The target is a polymerase beta nucleotidyltransferase domain-containing protein from Synergistales.

Target sequence: MPESRVQKLQTFFMGEENVRLAFLIGSFAAGTARPDSDVDVAVLFGRVPDYMDVLGLRDRLSVLMEREADLVVLNDAGPVIRMQVLKTGIRLRAEQGAYEKFFVRTVNEYDDLKQIRAPIEEAVLRKKIYA

Starting nanobody (VHH), numbered sequentially along the chain: QVQLVESGGGLVQAGDSLRLSCAASGLTLSDNALGWFRQAPGREREFVASIRKSGSTSYGTDSVKGRFAISRDNAKNTMYLQMNSLKPEDTAVYYCAALERPSTTTYAVYWGQGTQVTVSS

All structures here are computed, and every effect on binding is a prediction drawn from them, not a measurement.

S56D with S58E: a worse predicted binder than the starting nanobody, which remains the baseline. In the binder's CDR2, S56 hydrogen-bonds to target R93 and E95, while S58 rests against target R93 and bonds to the backbone of A94. The variant cannot be placed reliably on the target. Acidic side chains might complement R93, but they would also lie near the acidic E95 and need more room than serine, either of which could account for the loss.

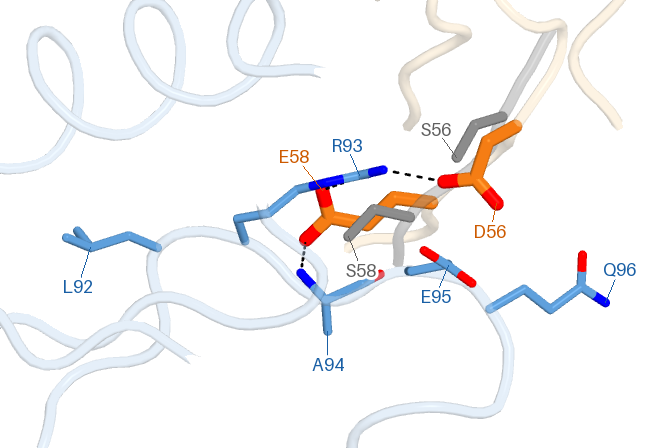
Binder S58E and S56D beside target L92, R93, A94, E95 and Q96, with old side chains in gray, new ones in orange and target residues in blue. Only one of the repeated predictions is pictured each time, with dashes for its possible hydrogen bonds; the text follows the consensus of the predictions, so the two can differ.

The S58N/Y107F variant is predicted to be a worse binder than the baseline. Asparagine puts a larger amide where binder S58 meets target R93 and A94. In CDR3, phenylalanine keeps the ring that Y107 lays against target F12 but lacks its hydroxyl. Both replacements are chemically modest, yet no dependable binding geometry emerges, and their effects cannot be separated.

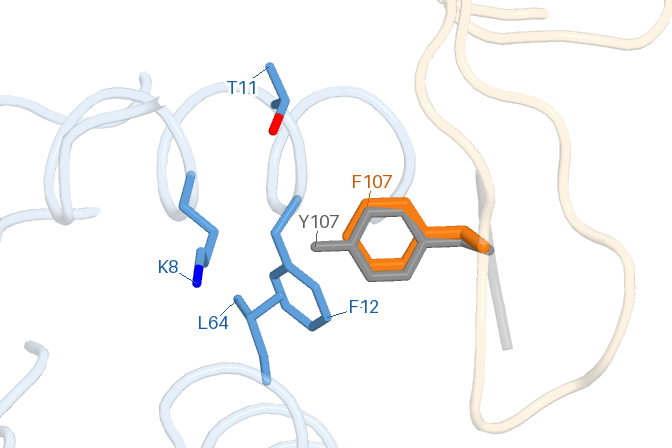
Binder Y107F, overlaid on the baseline pose, with target K8, T11, F12 and L64.

The L34D/T104M variant is expected to bind the target less tightly than the baseline does. Binder L34 in CDR1 only grazes target M14, as binder T104 in CDR3 does target R60, so little direct contact is at stake. The position of the variant is uncertain. Exchanging a hydrophobic leucine for a charged aspartate may disturb the nanobody's own packing, although the interface contacts cannot establish this.

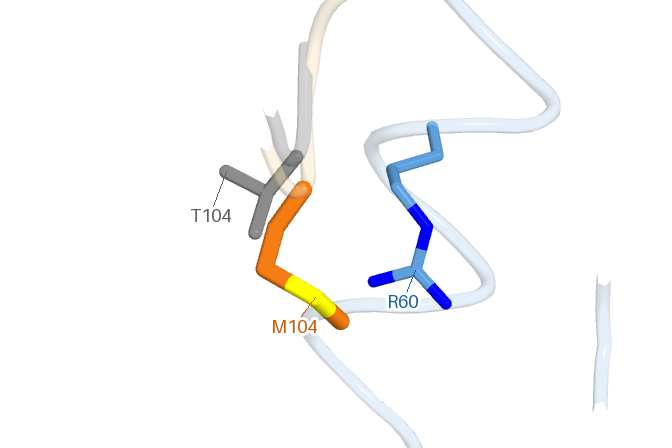
Binder T104M near target R60.

T104I with Y107R: weaker predicted binding. Binder T104 has only marginal contact with target R60, whereas binder Y107 packs against target F12. Arginine substitutes a flexible, charged group for that aromatic ring, plausibly a poor match for a nonpolar partner. This remains an inference, since the modelled complex is too uncertain to show new contacts.

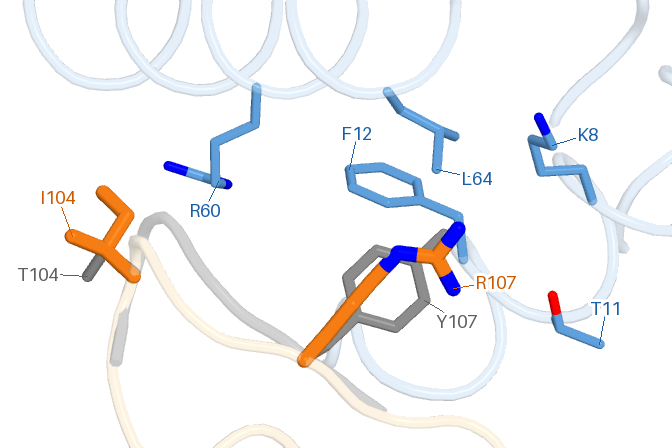
Binder Y107R and T104I, overlaid on the baseline pose, with target K8, T11, F12, R60 and L64.

Against this target, the S50H/R52K/L99Y variant is computed to be a poorer binder than the baseline. Binder S50 and L99 both pack against target M14, and S50 also hydrogen-bonds to target R93. Binder R52 bonds to the target backbone at F13, M14, E16, E17 and V19. Lysine retains the charge but lacks arginine's broad array of hydrogen-bond donors, and the two new rings may crowd M14. Either could explain why the variant finds no well-defined placement.

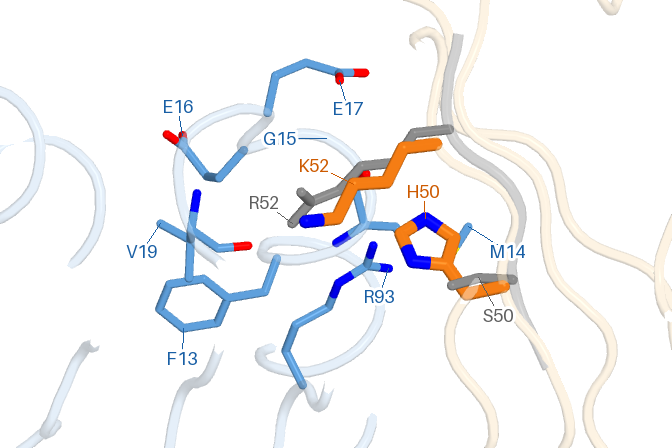
Binder R52K and S50H, overlaid on the baseline pose, with target F13 through E17, V19 and R93.

The modelled complex with the R101S/T104S variant is less tight than the baseline complex. Binder R101 forms a salt bridge with target E16 and a hydrogen bond to the backbone of G15, although it also lies near the like-charged target R60, which binder T104 brushes. The variant has no trustworthy pose. Serine at 101 would relieve the repulsion but cannot form the salt bridge, suggesting that the arginine contributes more than it costs.

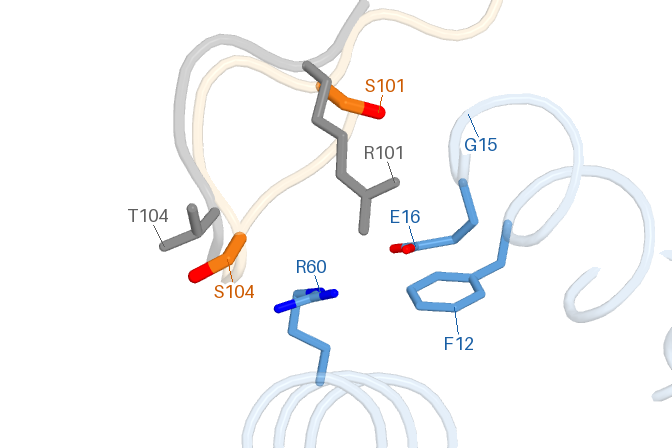
Binder R101S and T104S, overlaid on the baseline pose, with target F12, G15, E16 and R60.

S50R with Y59F: a worse binder by prediction. The small binder S50 fits against target M14 and bonds to R93, while binder Y59 makes only glancing contact with target A94 and Q96. Arginine at 50 would bring both bulk and positive charge next to R93. That seems a likelier problem than the missing tyrosine hydroxyl, but the new interface is unresolved.

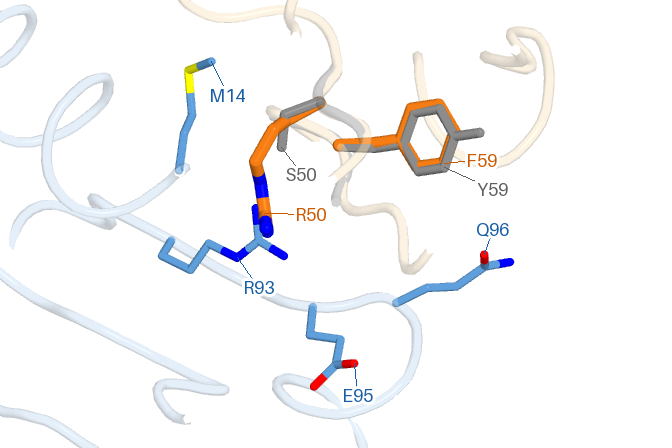
Binder S50R and Y59F, overlaid on the baseline pose, with target M14, R93, E95 and Q96.

The T57I/T104S variant is predicted to be a better binder than the baseline, and both replacements are carried forward. Binder I57 keeps the backbone-to-backbone hydrogen bond with target Q96 but loses the additional bond that threonine makes to that residue. Binder S104 skims target R60 much as T104 does, and binder S56 loses its bond to target E95. These contacts do not explain the gain, although they show that the backbone pairing at 57 survives a change to a nonpolar, similarly branched side chain.

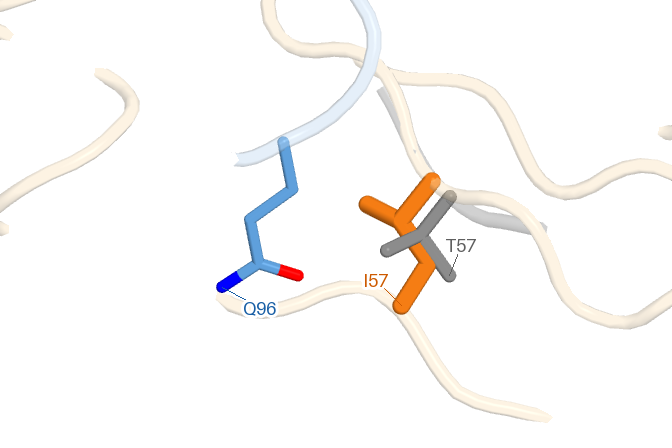
Binder T57I beside target Q96.

The K53R/I57F variant is expected to bind far less tightly than the new baseline. Binder K53 lies at the edge of contact with target E17, and binder I57 pairs through its backbone with target Q96. No reliable arrangement is found for the variant. Arginine conserves the charge at 53, so one possibility is that the large ring at 57 upsets the backbone pairing, but neither replacement is tested alone.

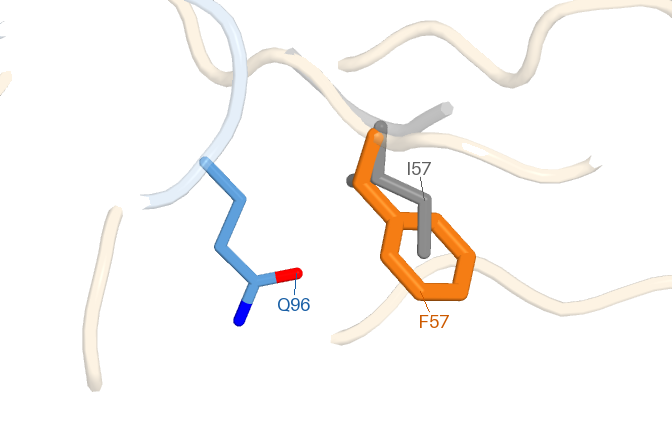
Binder I57F, overlaid on the baseline pose, with target Q96.

L34I with S103R and S104Y: a far worse predicted binder. Binder I34 retains the faint contact of leucine with target M14, and position 103 has no persistent target contact as either serine or arginine. Binder Y104 loses the slight contact that S104 has with target R60. Such small differences do not account for so large a decline, which may arise from the binder's internal packing or the shape of CDR3.

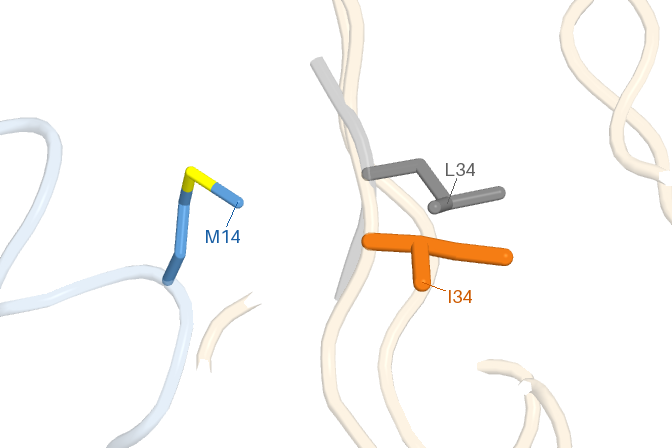
Binder L34I near target M14.

For this target, the S58G/S104F variant is computed to be a better binder and becomes the baseline. Binder S58 packs against target R93 and bonds to the backbone of A94, whereas G58 only lightly contacts the stretch from R93 to Q96. Binder F104 now packs against target R60, which serine scarcely reaches. Glycine may let CDR2 settle more comfortably along the target strand, and an aromatic ring offers a broad surface to an arginine. Either replacement, or both, could supply the gain.

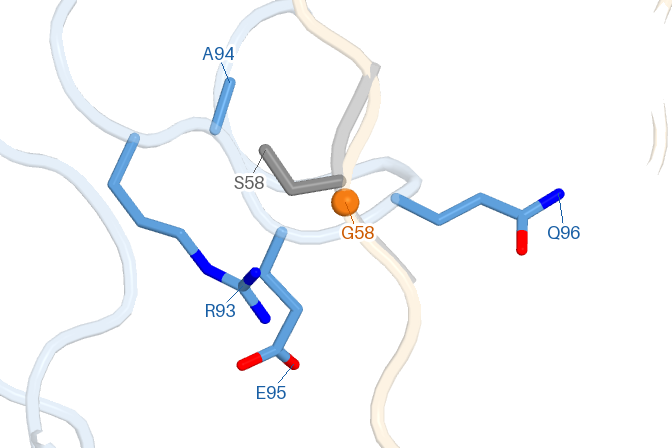
Binder S58G beside target R93, A94, E95 and Q96.

The complex with the I57T/Y59S/F104P variant is predicted to be tighter than the baseline complex, and all three replacements are kept. The restored binder T57 regains its extra hydrogen bond to target Q96 alongside the backbone pairing. Binder S59 preserves the backbone-to-backbone bond with target A94 that Y59 makes in the preceding baseline, while P104 gives up most of the contact with target R60.

Elsewhere, binder F47 gains packing against target M14 and R93, and binder S56 now bonds to R93 through its backbone instead of its side chain. The salt bridge from binder K65 to target E100 disappears, as does the packing of binder Y107 against target F12. The spread of these changes suggests a modest reseating of the nanobody, for which no single replacement can be credited.

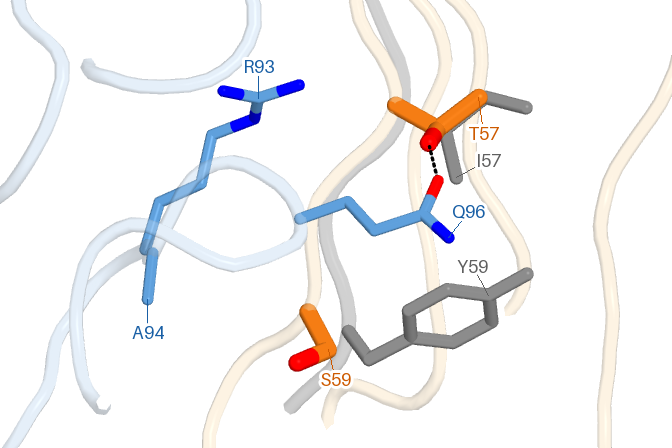
Binder I57T and Y59S beside target R93, A94 and Q96.

G58N with T105S: much weaker predicted binding. Binder G58 lies lightly along target R93 to Q96, and binder T105 has no lasting contact with the target. The variant cannot be positioned with confidence. Asparagine may crowd the strand or disfavor a backbone shape open to glycine, a reading consistent with the earlier losses in designs carrying glutamate or asparagine at 58.

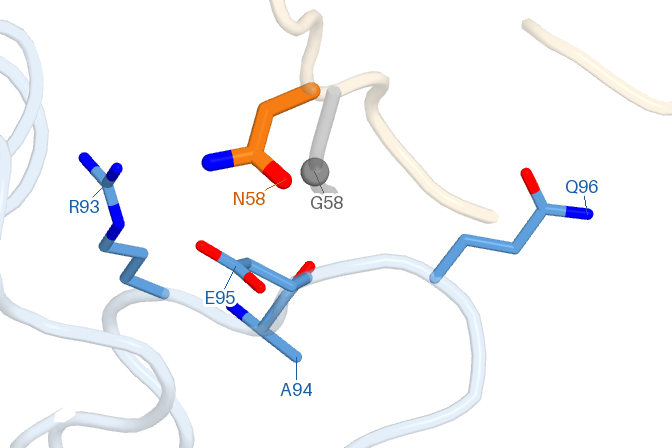
Binder G58N beside target R93, A94, E95 and Q96.

The R52Q/S59G/Y107R variant is expected to be a far worse binder than the baseline. Binder R52 bonds to the target backbone at F13, M14, E16 and V19 and packs against E17 and R93, a network that the shorter, neutral glutamine is unlikely to reproduce. Glycine at 59 could loosen the backbone paired with target A94, and arginine at 107 removes the ring that now rests on target L64. With no credible pose for the variant, all three remain possible causes.

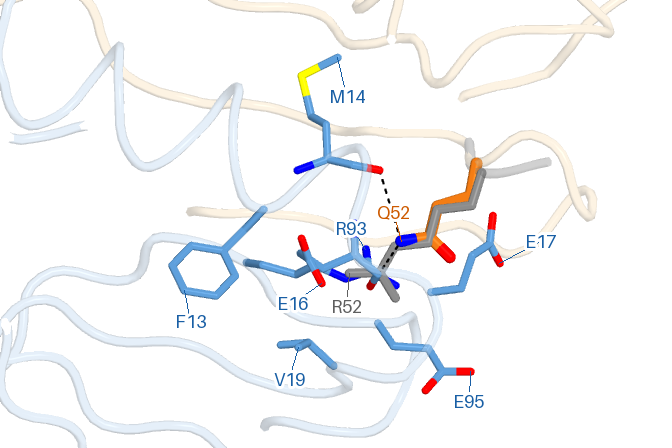
Binder R52Q among target F13, M14, E16, E17, V19, R93 and E95.

The S54K/S56A/S59W variant is modelled as binding less tightly than the baseline. Binder S54 hydrogen-bonds to target E17 through both backbone and side chain, whereas K54 hardly meets it despite the opposite charge. Binder A56 keeps the backbone bond to target R93 but trades a hydrogen bond to E95 for packing. Binder W59 stays paired with target A94 and adds packing and a hydrogen bond to Q96, while binder T57 loses its side-chain bond there. New salt bridges join binder R52 and K65 to target E95 and E100, respectively. These additions apparently fail to offset the lost bonds of the small polar residues.

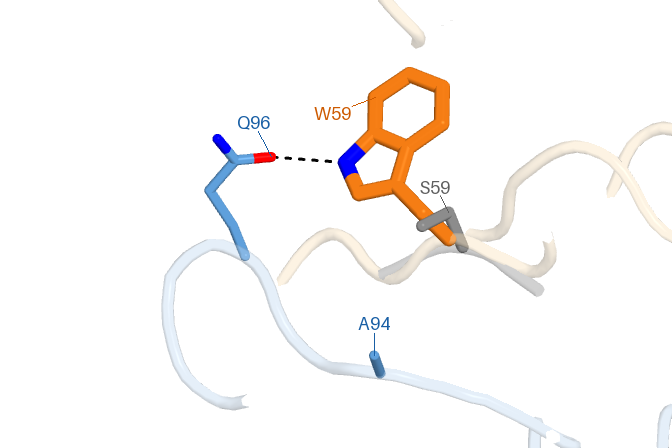
Binder S59W beside target A94 and Q96.

S54Y with P104K: a much poorer predicted binder. Tyrosine has a hydroxyl but probably holds it too far out to reproduce the bonding of binder S54 to target E17. Lysine adds a positive charge where binder P104 just reaches target R60, which may cause repulsion. The geometry of this complex is too uncertain to confirm either explanation.

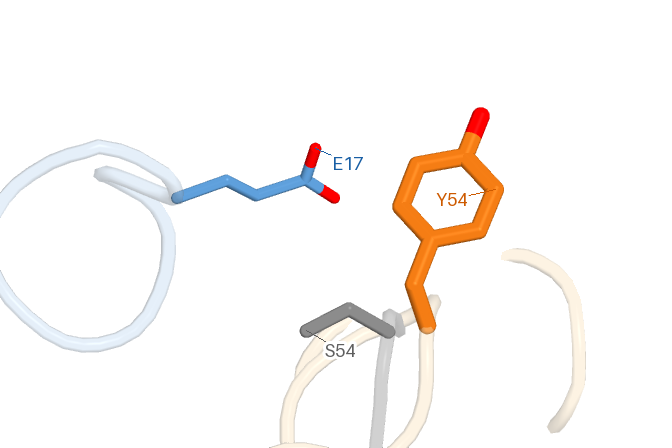
Binder S54Y near target E17.

The best design overall is the baseline established by I57T/Y59S/F104P. Because position 57 returns to threonine, it differs from the start only by S58G, Y59S and T104P. It is predicted to bind far better than the starting nanobody, and its interface is modelled with confidence.

Final sequence: QVQLVESGGGLVQAGDSLRLSCAASGLTLSDNALGWFRQAPGREREFVASIRKSGSTGSGTDSVKGRFAISRDNAKNTMYLQMNSLKPEDTAVYYCAALERPSPTTYAVYWGQGTQVTVSS

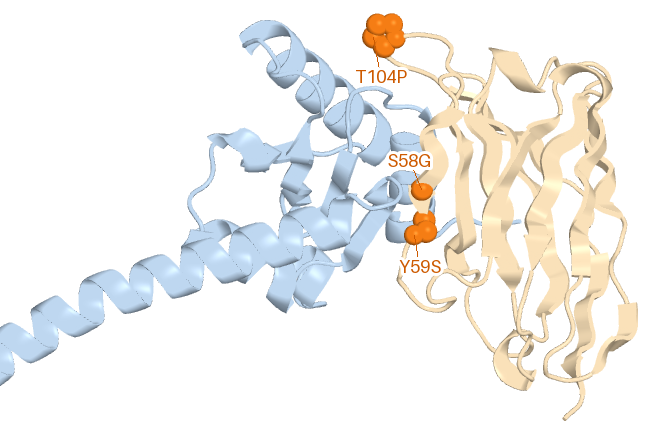
The whole final complex, with the target in pale blue, the binder in pale orange and the side chains that differ from the start as orange spheres.

The predictions favor a binder that covers the target helix around Q10, T11 and M14 with nonpolar side chains, supplied here by A33, F37, F47, L99, V109 and W111. Most of these are never varied, so their role rests on modelled contacts. At the adjoining target loop, the favored binder residues are arginine at 52 to bond with the backbone, serine at 54 to bond with E17, and arginine at 101 to pair with E16. Along target R93 to Q96, the preference is for compact residues that permit backbone pairing and short hydrogen bonds: binder S50, S56, T57, G58 and S59, with isoleucine also tolerated at 57. Tyrosine is favored at binder 107, against target F12 or L64. Position 104 is peripheral and follows no simple rule, as serine, phenylalanine and proline all appear in improved designs.

The predictions disfavor replacing binder R52, R101 or Y107, putting bulky or charged residues at 50, 54, 56 or 58, and introducing even asparagine at 58. Designs that alter L34 or place a ring at 57 also fare poorly. Because every design combines replacements, these preferences are inferences from the series as a whole.